Substitutions in an antibody Fv against a GNAT family protein

The target was a GNAT family protein from Flavobacterium: MCYPFLIIDKATNQVAGSTRYGYLNHASQKCEIGWTWYGKDFQRTGLNKACKYELLNFGFEKIQFNRIQFSADLENTRSQNAIEKLGAVKEGLFRNNYIDSEGKSKDDVYYSIILEEWENTKCEYFGEFV

The starting Fv, with its heavy and light chains each numbered sequentially: VH: QVQLQQSGPELVRPGVSVKISCKGSGYTFTDFSIHWVKQSHAESLEWIGVIVPSAGKANYNQKFKDKATMTVDISSSTAYLELARLTSEDSAIYYCARTEPKARGLAYWGQGTLVTVSS VL: DIVMTQTPKFLLVSAGDKVTITCKASQSVYKVLTWYQQKPGQSPKLLIYYASNRYTGVPDRFTGSGYGTDFTFTISTVQAEDLAVYFCQQTFKLPRTFGGGTKVEIK

Co-folded model of the target and the binder:
């Protein structure tokens, strides 16, 4: 189950991109944040971090998820570095977890933030939004 | 090459304040939090707090809330630790350190600033 | 605050010996536990993160293990250059808290 969001730039009042909660599981109170894209004019503007903050804050404080996770391809160091800069904790490698556009099985790396650490993570990694 | 360069040693009298600097280079200063750590003796490390440079927002260990003030100057890529109303218990080496996100730990440390409070 | 209890406080060993240091957290920190080495006159150096991962450039003789509340740091074959104070630190919650340190001396 997923729940998509539109990202709107306040300065221009234009649709800047989209993102979503994926793998939403209310019984276990968990989800994954991902499937994020931005229009070309909105890339490299700081918008991604602001959007991740809003989704994390809403997820932990309103929906009350216990766990929010992120994933990236094992070979995608740029995405891994970006997830780590959110304060997410690396949990492990999932072997052959998806098929790429060329039909090859690929490994994913999984990260999470859990409810118990959210207030501290918010202060340390997202202080500009608090 | 990431480098944190701290200001030199301070010898001060009780009751005054001291301000320690920590200049970051070799990286984008606003991308990483700066932590401050007190070392009273060889086997005593205490975490003072963390400051987020992009916002100037600090979070303090409650033990140091009334003693320490952390600030930043983004234009000079410099973090500051001010210690107020010094006593002999404040004599220590003070370190600044930057996080390494993949490790969720302090991988880059300044050389330390010795503060000596004498009567 | 999460209290980190580190033992022993002092070890006197011979070159080639195995060194074992433990840290116990007052509540679960999962695997979010870091080990530092501080040689005389130097700043701390990050050795182990997430309980068991060696940081870049750290020799294989340094290892860590543990999860939850009980953590172990080991030097498999201690060398003269390993004379230092070793600290654990939990990095799970604020305030970040250090263990009391373990001074390792070589005969």
């Amino acid at each position: 189950m997923c729940y998509p969001f539109l990202i709107i730039d306040k300065a221009t009042n234009q649709v800047a991109g989209s993102t979503r909660y994926g793998y939403l599981n209310h019984a276990s109170q968990k989800c994954e944040i991902g499937w994020t894209w931005y229009g070309k004019d909105f890339q490299r503007t700081g918008l991604n971090k602001a959007c991740k903050y809003e989704l994390l804050n809403f997820g932990f404080e309103k929906i009350q998820f216990n766990r929010i996770q992120f994933s990236a391809d094992l070979e995608n160091t740029r995405s891994q570095n970006a997830i780590e800069k959110l304060g997410a904790v690396k949990e492990g490698l999932f072997r052959n977890n998806y098929i790429d556009s060329e039909g090859k099985s690929k490994d994913d790396v999984y990260y999470s933030i859990i409810l118990e650490e959210w207030e501290n993570t918010k202060c340390e990694y997202f202080g500009e939004f608090v | 090459q990431v480098q944190l360069q701290q200001s030199g040693p301070e010898l001060v009298r009780p009751g005054v304040s001291v301000k320690i600097s920590c200049k970051g280079s070799g990286y984008t200063f606003t991308d990483f939090s700066i932590h401050w750590v007190k070392q009273s003796h060889a086997e005593s490390l205490e975490w003072i707090g963390v400051i987020v440079p992009s916002a100037g927002k600090a979070n303090y260990n409650q033990k140091f809330k009334d003693k320490a003030t952390m600030t930043v100057d983004i234009s000079s890529s410099t973090a500051y630790l001010e210690l107020a109303r010094l006593t002999s218990e404040d004599s220590a080496i003070y370190y600044c350190a930057r996080t390494e996100p993949k490790a969720r730990g302090l991988a880059y440390w300044g050389q330390g600033t010795l503060v000596t409070v004498s009567s | 605050d999460i209290v980190m209890t580190q033992t022993p406080k002092f070890l006197l060993v011979s070159a080639g010996d195995k060194v074992t240091i433990t840290c116990k957290a007052s509540q679960s920190v999962y695997k979010v536990l870091t080990w530092y080495q501080q040689k005389p006159g130097q700043s701390p150096k990050l050795l182990i993160y997430y309980a068991s991962n060696r940081y870049t450039g750290v020799p294989d003789r340094f290892t860590g293990s543990g999860y939850g509340t009980d953590f172990t740091f080991t030097i498999s074959t201690v060398q003269a250059e390993d004379l230092a104070v070793y600290f654990c630190q939990q990095t799970f919650k604020l305030p970040r808290t250090f263990g009391g340190g373990t001074k390792v001396e070589i005969k």

All structures and effects on binding described here were computed by a predictive model, and none was measured in a laboratory.

The first step combined heavy Val52Asn, heavy Arg104Gln and light Lys93Gln, and was predicted to be strongly harmful. In the starting design, heavy Val52 lay against target Glu124 and Gly127, and light Lys93 against target Glu116. Heavy Arg104, in CDR-H3, made a salt bridge to target Glu117, hydrogen-bonded to the Gly87 backbone and rested on Val89. The variant could not be placed reliably on the target. Glutamine lacks the charge for a salt bridge, but any of the three substitutions could have contributed. The starting design remained the incumbent, the best so far.

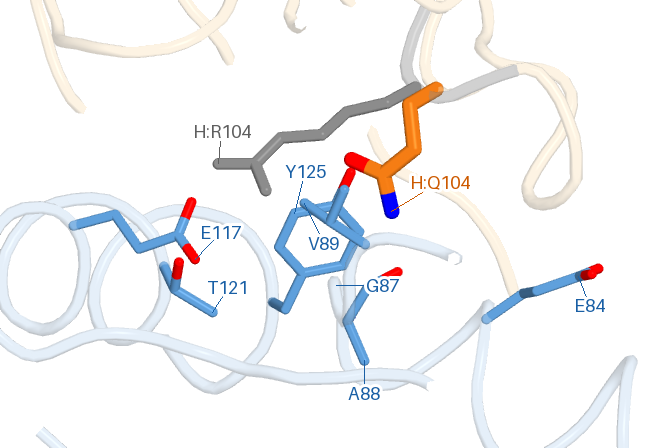
Heavy Arg104Gln laid onto the earlier pose near target Gly87, Val89 and Glu117, with the old side chain gray, the new one orange and target residues blue. In every panel, a dashed line is a polar contact in that particular model; the text goes by what most predictions agree on, which may be fewer bonds.

Light Phe92Asp, tried alone, was also predicted to be very harmful. This CDR-L3 phenylalanine had covered target Ile114, Glu116 and Glu117, and without it no dependable binding pose emerged. Aspartate probably both gave up nonpolar contact and brought a negative charge too near two glutamates.

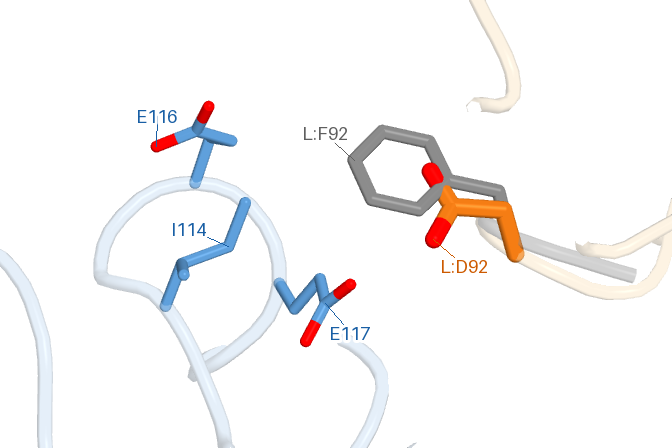
Light Phe92Asp beside target Ile114, Glu116 and Glu117.

For heavy Val50Tyr with light Leu94Ile and light Arg96Phe, the prediction was severely harmful. Heavy Val50 had only grazed target Glu124, light Leu94 had rested on target Asn120, and light Arg96 had formed a salt bridge with target Glu124. The variant's placement was too uncertain to read new contacts. Removing the glutamate's positive partner while crowding it with two aromatic rings was a plausible cause.

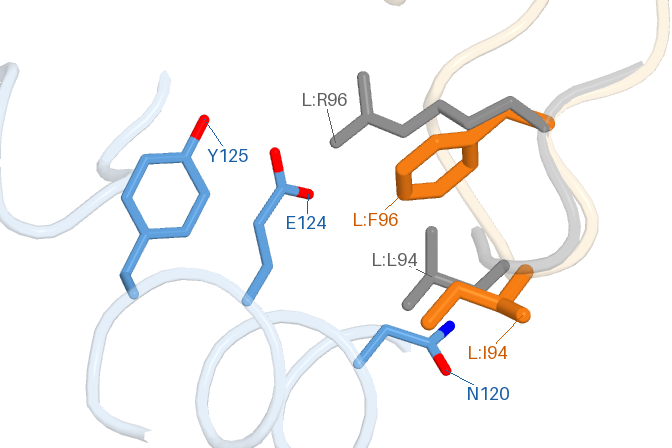
Light Arg96Phe and Leu94Ile superimposed on the earlier pose, with target Asn120, Glu124 and Tyr125.

The next step joined heavy Lys57Leu, heavy Pro101His and light Lys93Asn, a set predicted to do great harm. Heavy Lys57 had brushed target Gly127 and Val130, heavy Pro101 had sat against target Glu84 and Lys85, and light Lys93 had met target Glu116. Again the model found no convincing arrangement. Proline restricts the backbone, so its loss may have unsettled CDR-H3, although this was never tested separately.

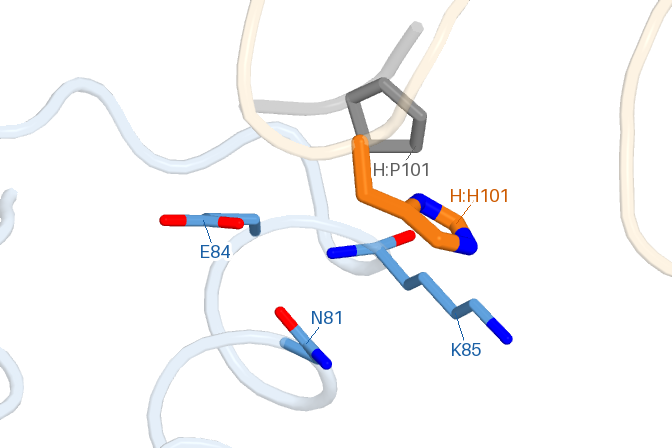
Heavy Pro101His placed in the earlier pose, next to target Asn81, Glu84 and Lys85.

Heavy Ala55Lys, light Tyr50Glu and light Leu94Ser were together predicted to be harmless, though no improvement. The lysine lay on target Glu128 as alanine had, but light position 50 lost target Val89, and the serine scarcely reached target Asn120. Heavy Ser33 and Thr99 gained hydrogen bonds to target Glu124, while heavy Phe32, Val52 and Pro101 each lost a packing contact. Gains and losses apparently balanced, and the starting design stayed.

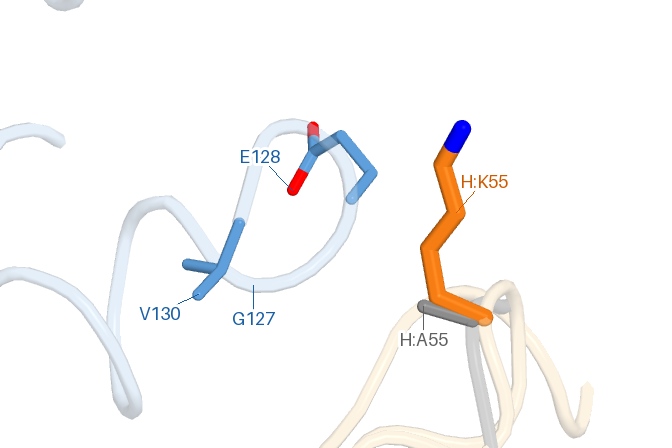
Heavy Ala55Lys near target Gly127, Glu128 and Val130, with the old binder laid onto the new pose.

On its own, light Lys93Leu was predicted to be helpful. Lysine in this CDR-L3 position had lain against target Glu116 without forming a salt bridge, whereas leucine settled on target Glu117. Light Tyr30 also gained a hydrogen bond to target Glu116, and heavy Val50 closed against target Glu124. A glutamate has nonpolar carbons beneath its charged tip, and leucine may have suited that surface. This variant became the incumbent.

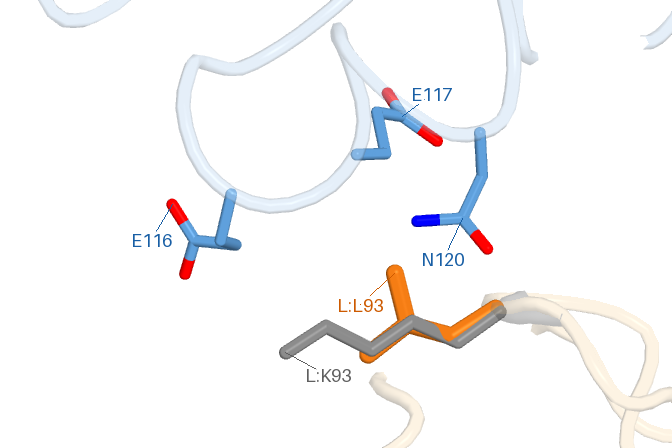
Light Lys93Leu among target Glu116, Glu117 and Asn120.

Three heavy chain substitutions followed, Ser33Asn, Ser54Val and Lys102Ser, and their predicted effect was neutral. Heavy Ser33 had hydrogen-bonded to target Glu124 in the incumbent, and asparagine bonded to that residue's backbone, while heavy His35 and Val50 lost their contacts with it. Valine made fuller contact with target Glu128, but the short serine at heavy 102 nearly let go of target Glu84. These exchanges were not kept.

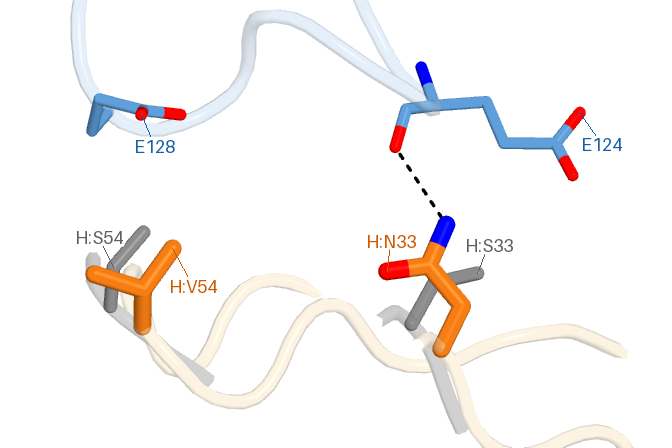
Heavy Ser33Asn and Ser54Val with target Glu124 and Glu128.

Heavy Phe32Tyr, accompanied by heavy Ser54Val and Lys102Ser, was predicted to be harmless but no better. The CDR-H1 tyrosine preserved the ring's contact with target Lys85 and added a hydrogen bond to it. As before, valine gained contact with target Glu128 and serine drew back from target Glu84. An extra hydrogen bond thus did not guarantee a better design, and the incumbent stood.

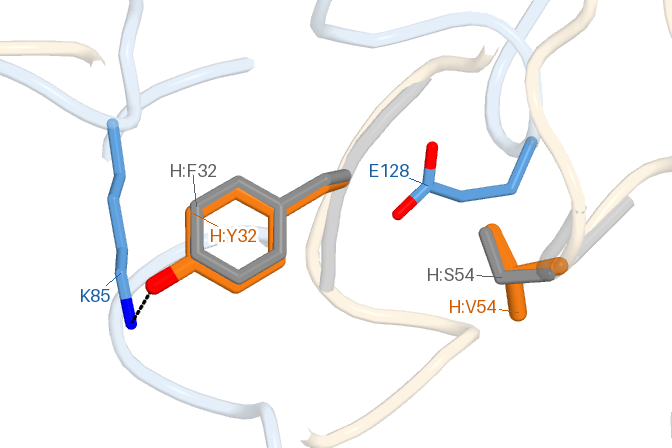
Heavy Phe32Tyr and Ser54Val with target Lys85 and Glu128.

The single substitution heavy Arg104Thr was predicted to be highly harmful. No trustworthy pose remained. Threonine is short and uncharged, and presumably could not span target Gly87, Val89 and Glu117 as arginine had. This step isolated the arginine's importance and suggested that its loss could have been enough to explain the first step.

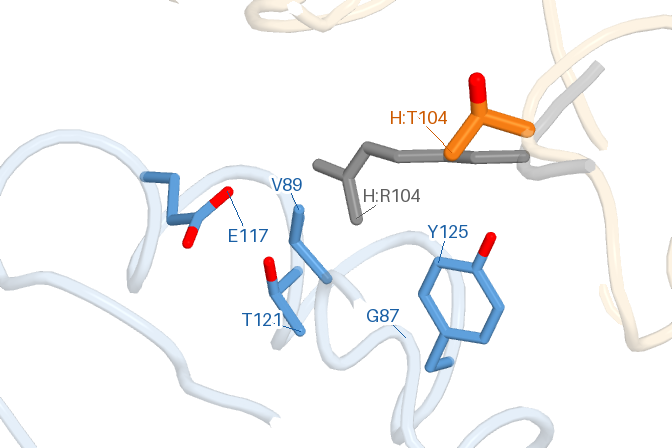
Heavy Arg104Thr overlaid on the earlier pose, near target Gly87, Val89 and Glu117.

A step combining heavy Lys57Asn, heavy Lys102Tyr and light Phe92Tyr was predicted to be harmful. In the incumbent, heavy Lys57 hydrogen-bonded to the backbone of target Val130, but the shorter asparagine rested on target Gly127. Heavy Tyr102 maintained contact with target Glu84. Light Tyr92 hydrogen-bonded to target Glu117 but left Ile114 and Glu116, and heavy Arg104 lost its salt bridge, perhaps because the new hydroxyl competed for the same glutamate. A salt bridge from heavy Asp31 to target Lys85 and the bond from light Tyr30 to target Glu116 also disappeared. No single substitution could be blamed.

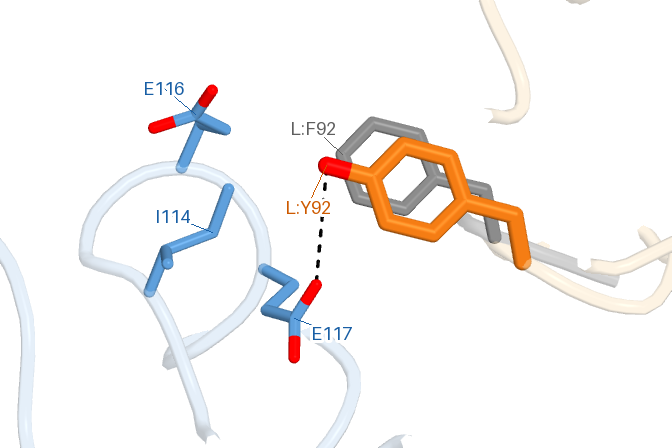
Light Phe92Tyr beside target Ile114, Glu116 and Glu117.

Heavy Ser33Gly was predicted to be neither helpful nor harmful. Removing the side chain removed its hydrogen bond to target Glu124, while light Arg96 gained one to target Tyr125. The serine's bond therefore seemed dispensable or readily compensated. The incumbent was unchanged.

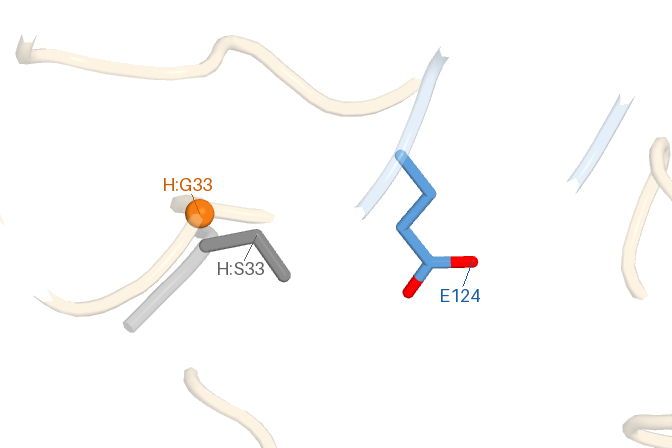
Heavy Ser33Gly next to target Glu124.

With light Leu93Phe, the predicted effect was harmful. Leucine had fitted against target Glu117, but the larger ring only skimmed target Glu116 and Asn120. Light Tyr30 lost its hydrogen bond to target Glu116, and heavy Val52 lost contact with target Glu124. Leucine's advantage thus appeared to depend on shape as well as nonpolar character, and it was retained.

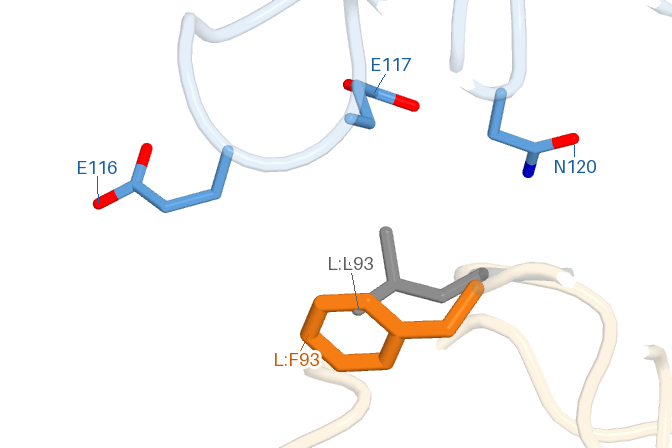
Light Leu93Phe among target Glu116, Glu117 and Asn120.

Light Tyr30Trp, in CDR-L1, was likewise predicted to be harmful. Tyrosine had lain on target Ile114 and hydrogen-bonded to Glu116, whereas tryptophan lay over target Val89 and Glu91. There it seemed to displace its neighbors, since light Lys31 lost its bond to the target Lys90 backbone and light Val32 lost target Val89. A new hydrogen bond from heavy Ser54 to target Glu128 did not make up the difference.

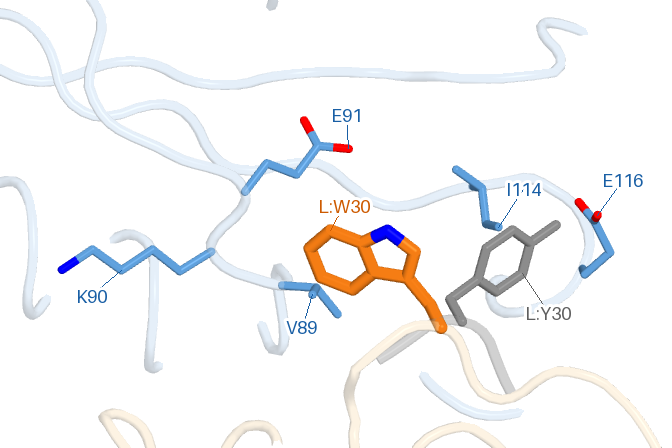
Light Tyr30Trp with target Val89, Lys90, Glu91, Ile114 and Glu116.

Heavy Phe32Tyr, heavy Ser33Asn and light Arg96Lys were tried together and predicted to be helpful. Tyrosine added a hydrogen bond to its packing against target Lys85, asparagine replaced serine's bond to target Glu124 with one to that residue's backbone, and lysine preserved the salt bridge to the same glutamate. Heavy Asn59 gained a bond to the target Cys123 backbone, while heavy His35 and Val52 lost contacts with target Glu124. Each heavy substitution had appeared earlier in a neutral set, so the benefit could have come from the lysine or from the combination. All three passed into the new incumbent.

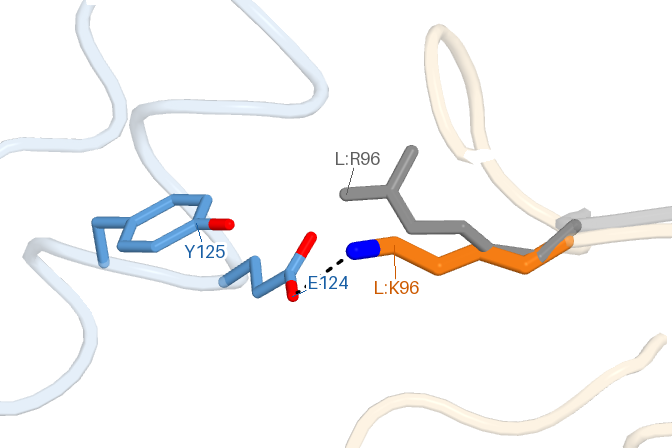
Light Arg96Lys beside target Glu124 and Tyr125.

Heavy Ser54Val by itself was predicted to be harmless, with no gain. In CDR-H2, valine rested against target Glu128, which serine had hardly reached, but heavy Tyr32 lost its hydrogen bond to target Lys85. The two changes may have offset each other, and serine stayed.

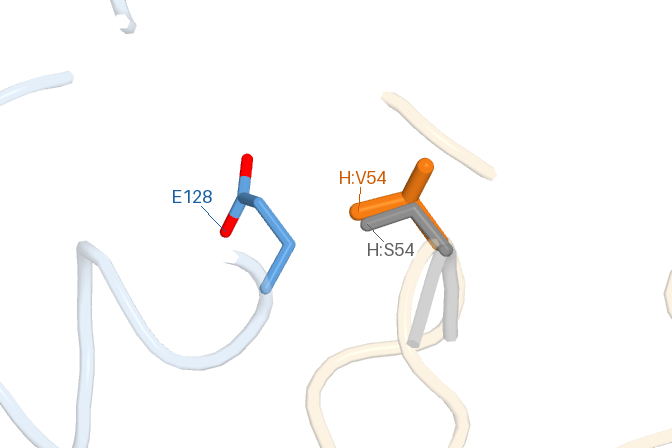
Heavy Ser54Val next to target Glu128.

For heavy Ile34Met, Ser54Val and Lys102Ser together, the prediction was also neutral. Neither residue at heavy 34 made lasting contact with the target. Valine again met target Glu128, and serine loosened the contact with target Glu84. Light Tyr50 gained packing and a backbone hydrogen bond at target Lys90, while heavy Tyr32 lost its bond to target Lys85. The set was not adopted.

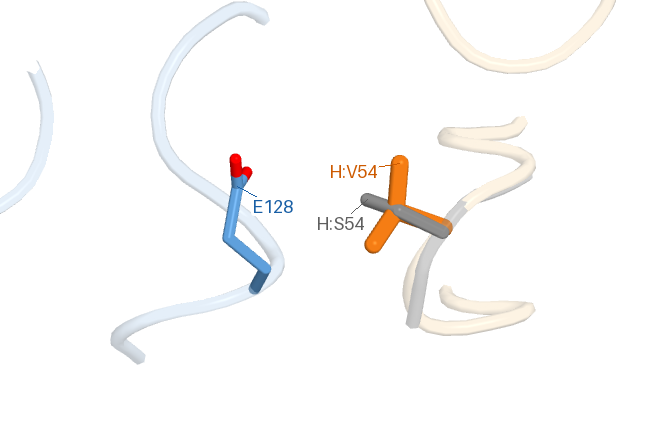
Heavy Ser54Val and the nearby target Glu128.

The best design overall carried heavy Phe32Tyr and Ser33Asn with light Lys93Leu and Arg96Lys. It was predicted to be far better than the start, with moderate confidence in the modelled interface. Its sequence was: VH: QVQLQQSGPELVRPGVSVKISCKGSGYTFTDYNIHWVKQSHAESLEWIGVIVPSAGKANYNQKFKDKATMTVDISSSTAYLELARLTSEDSAIYYCARTEPKARGLAYWGQGTLVTVSS VL: DIVMTQTPKFLLVSAGDKVTITCKASQSVYKVLTWYQQKPGQSPKLLIYYASNRYTGVPDRFTGSGYGTDFTFTISTVQAEDLAVYFCQQTFLLPKTFGGGTKVEIK

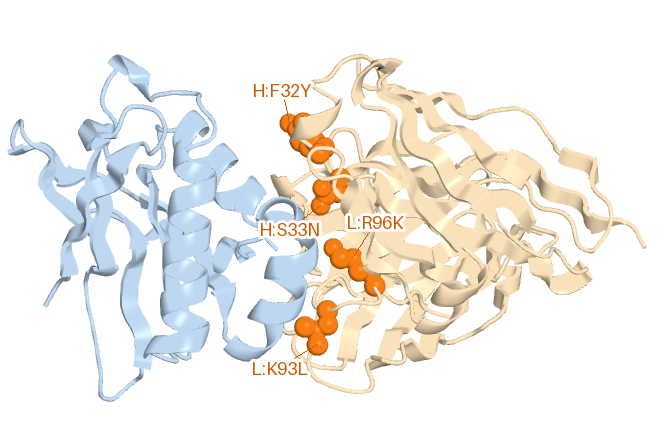
The whole final complex, with the target pale blue, the binder pale orange and side chains that differ from the start as orange spheres.

On this glutamate-rich, largely helical surface, the predictions favored positive charge at particular sites: arginine at heavy 104 for target Glu117 and the Gly87 backbone, and a basic residue at light 96, lysine in the best design, for target Glu124. Around target Ile114, Glu116 and Glu117 they favored closely fitting side chains, namely tyrosine at light 30, phenylalanine at light 92 and leucine at light 93. Hydrogen bonds from heavy Tyr32 to target Lys85 and from heavy Asn33 to the target Glu124 backbone belonged to the favored combination, though neither was shown to help alone. Heavy positions 33, 54 and 102 tolerated some variation.

The predictions argued against a short neutral residue at heavy 104, an acid at light 92, and larger rings at light 30 or 93. Less directly, because other substitutions accompanied them, they also discouraged replacing heavy Pro101 or Lys57, adding a hydroxyl to light Phe92, or removing the charge at light 96.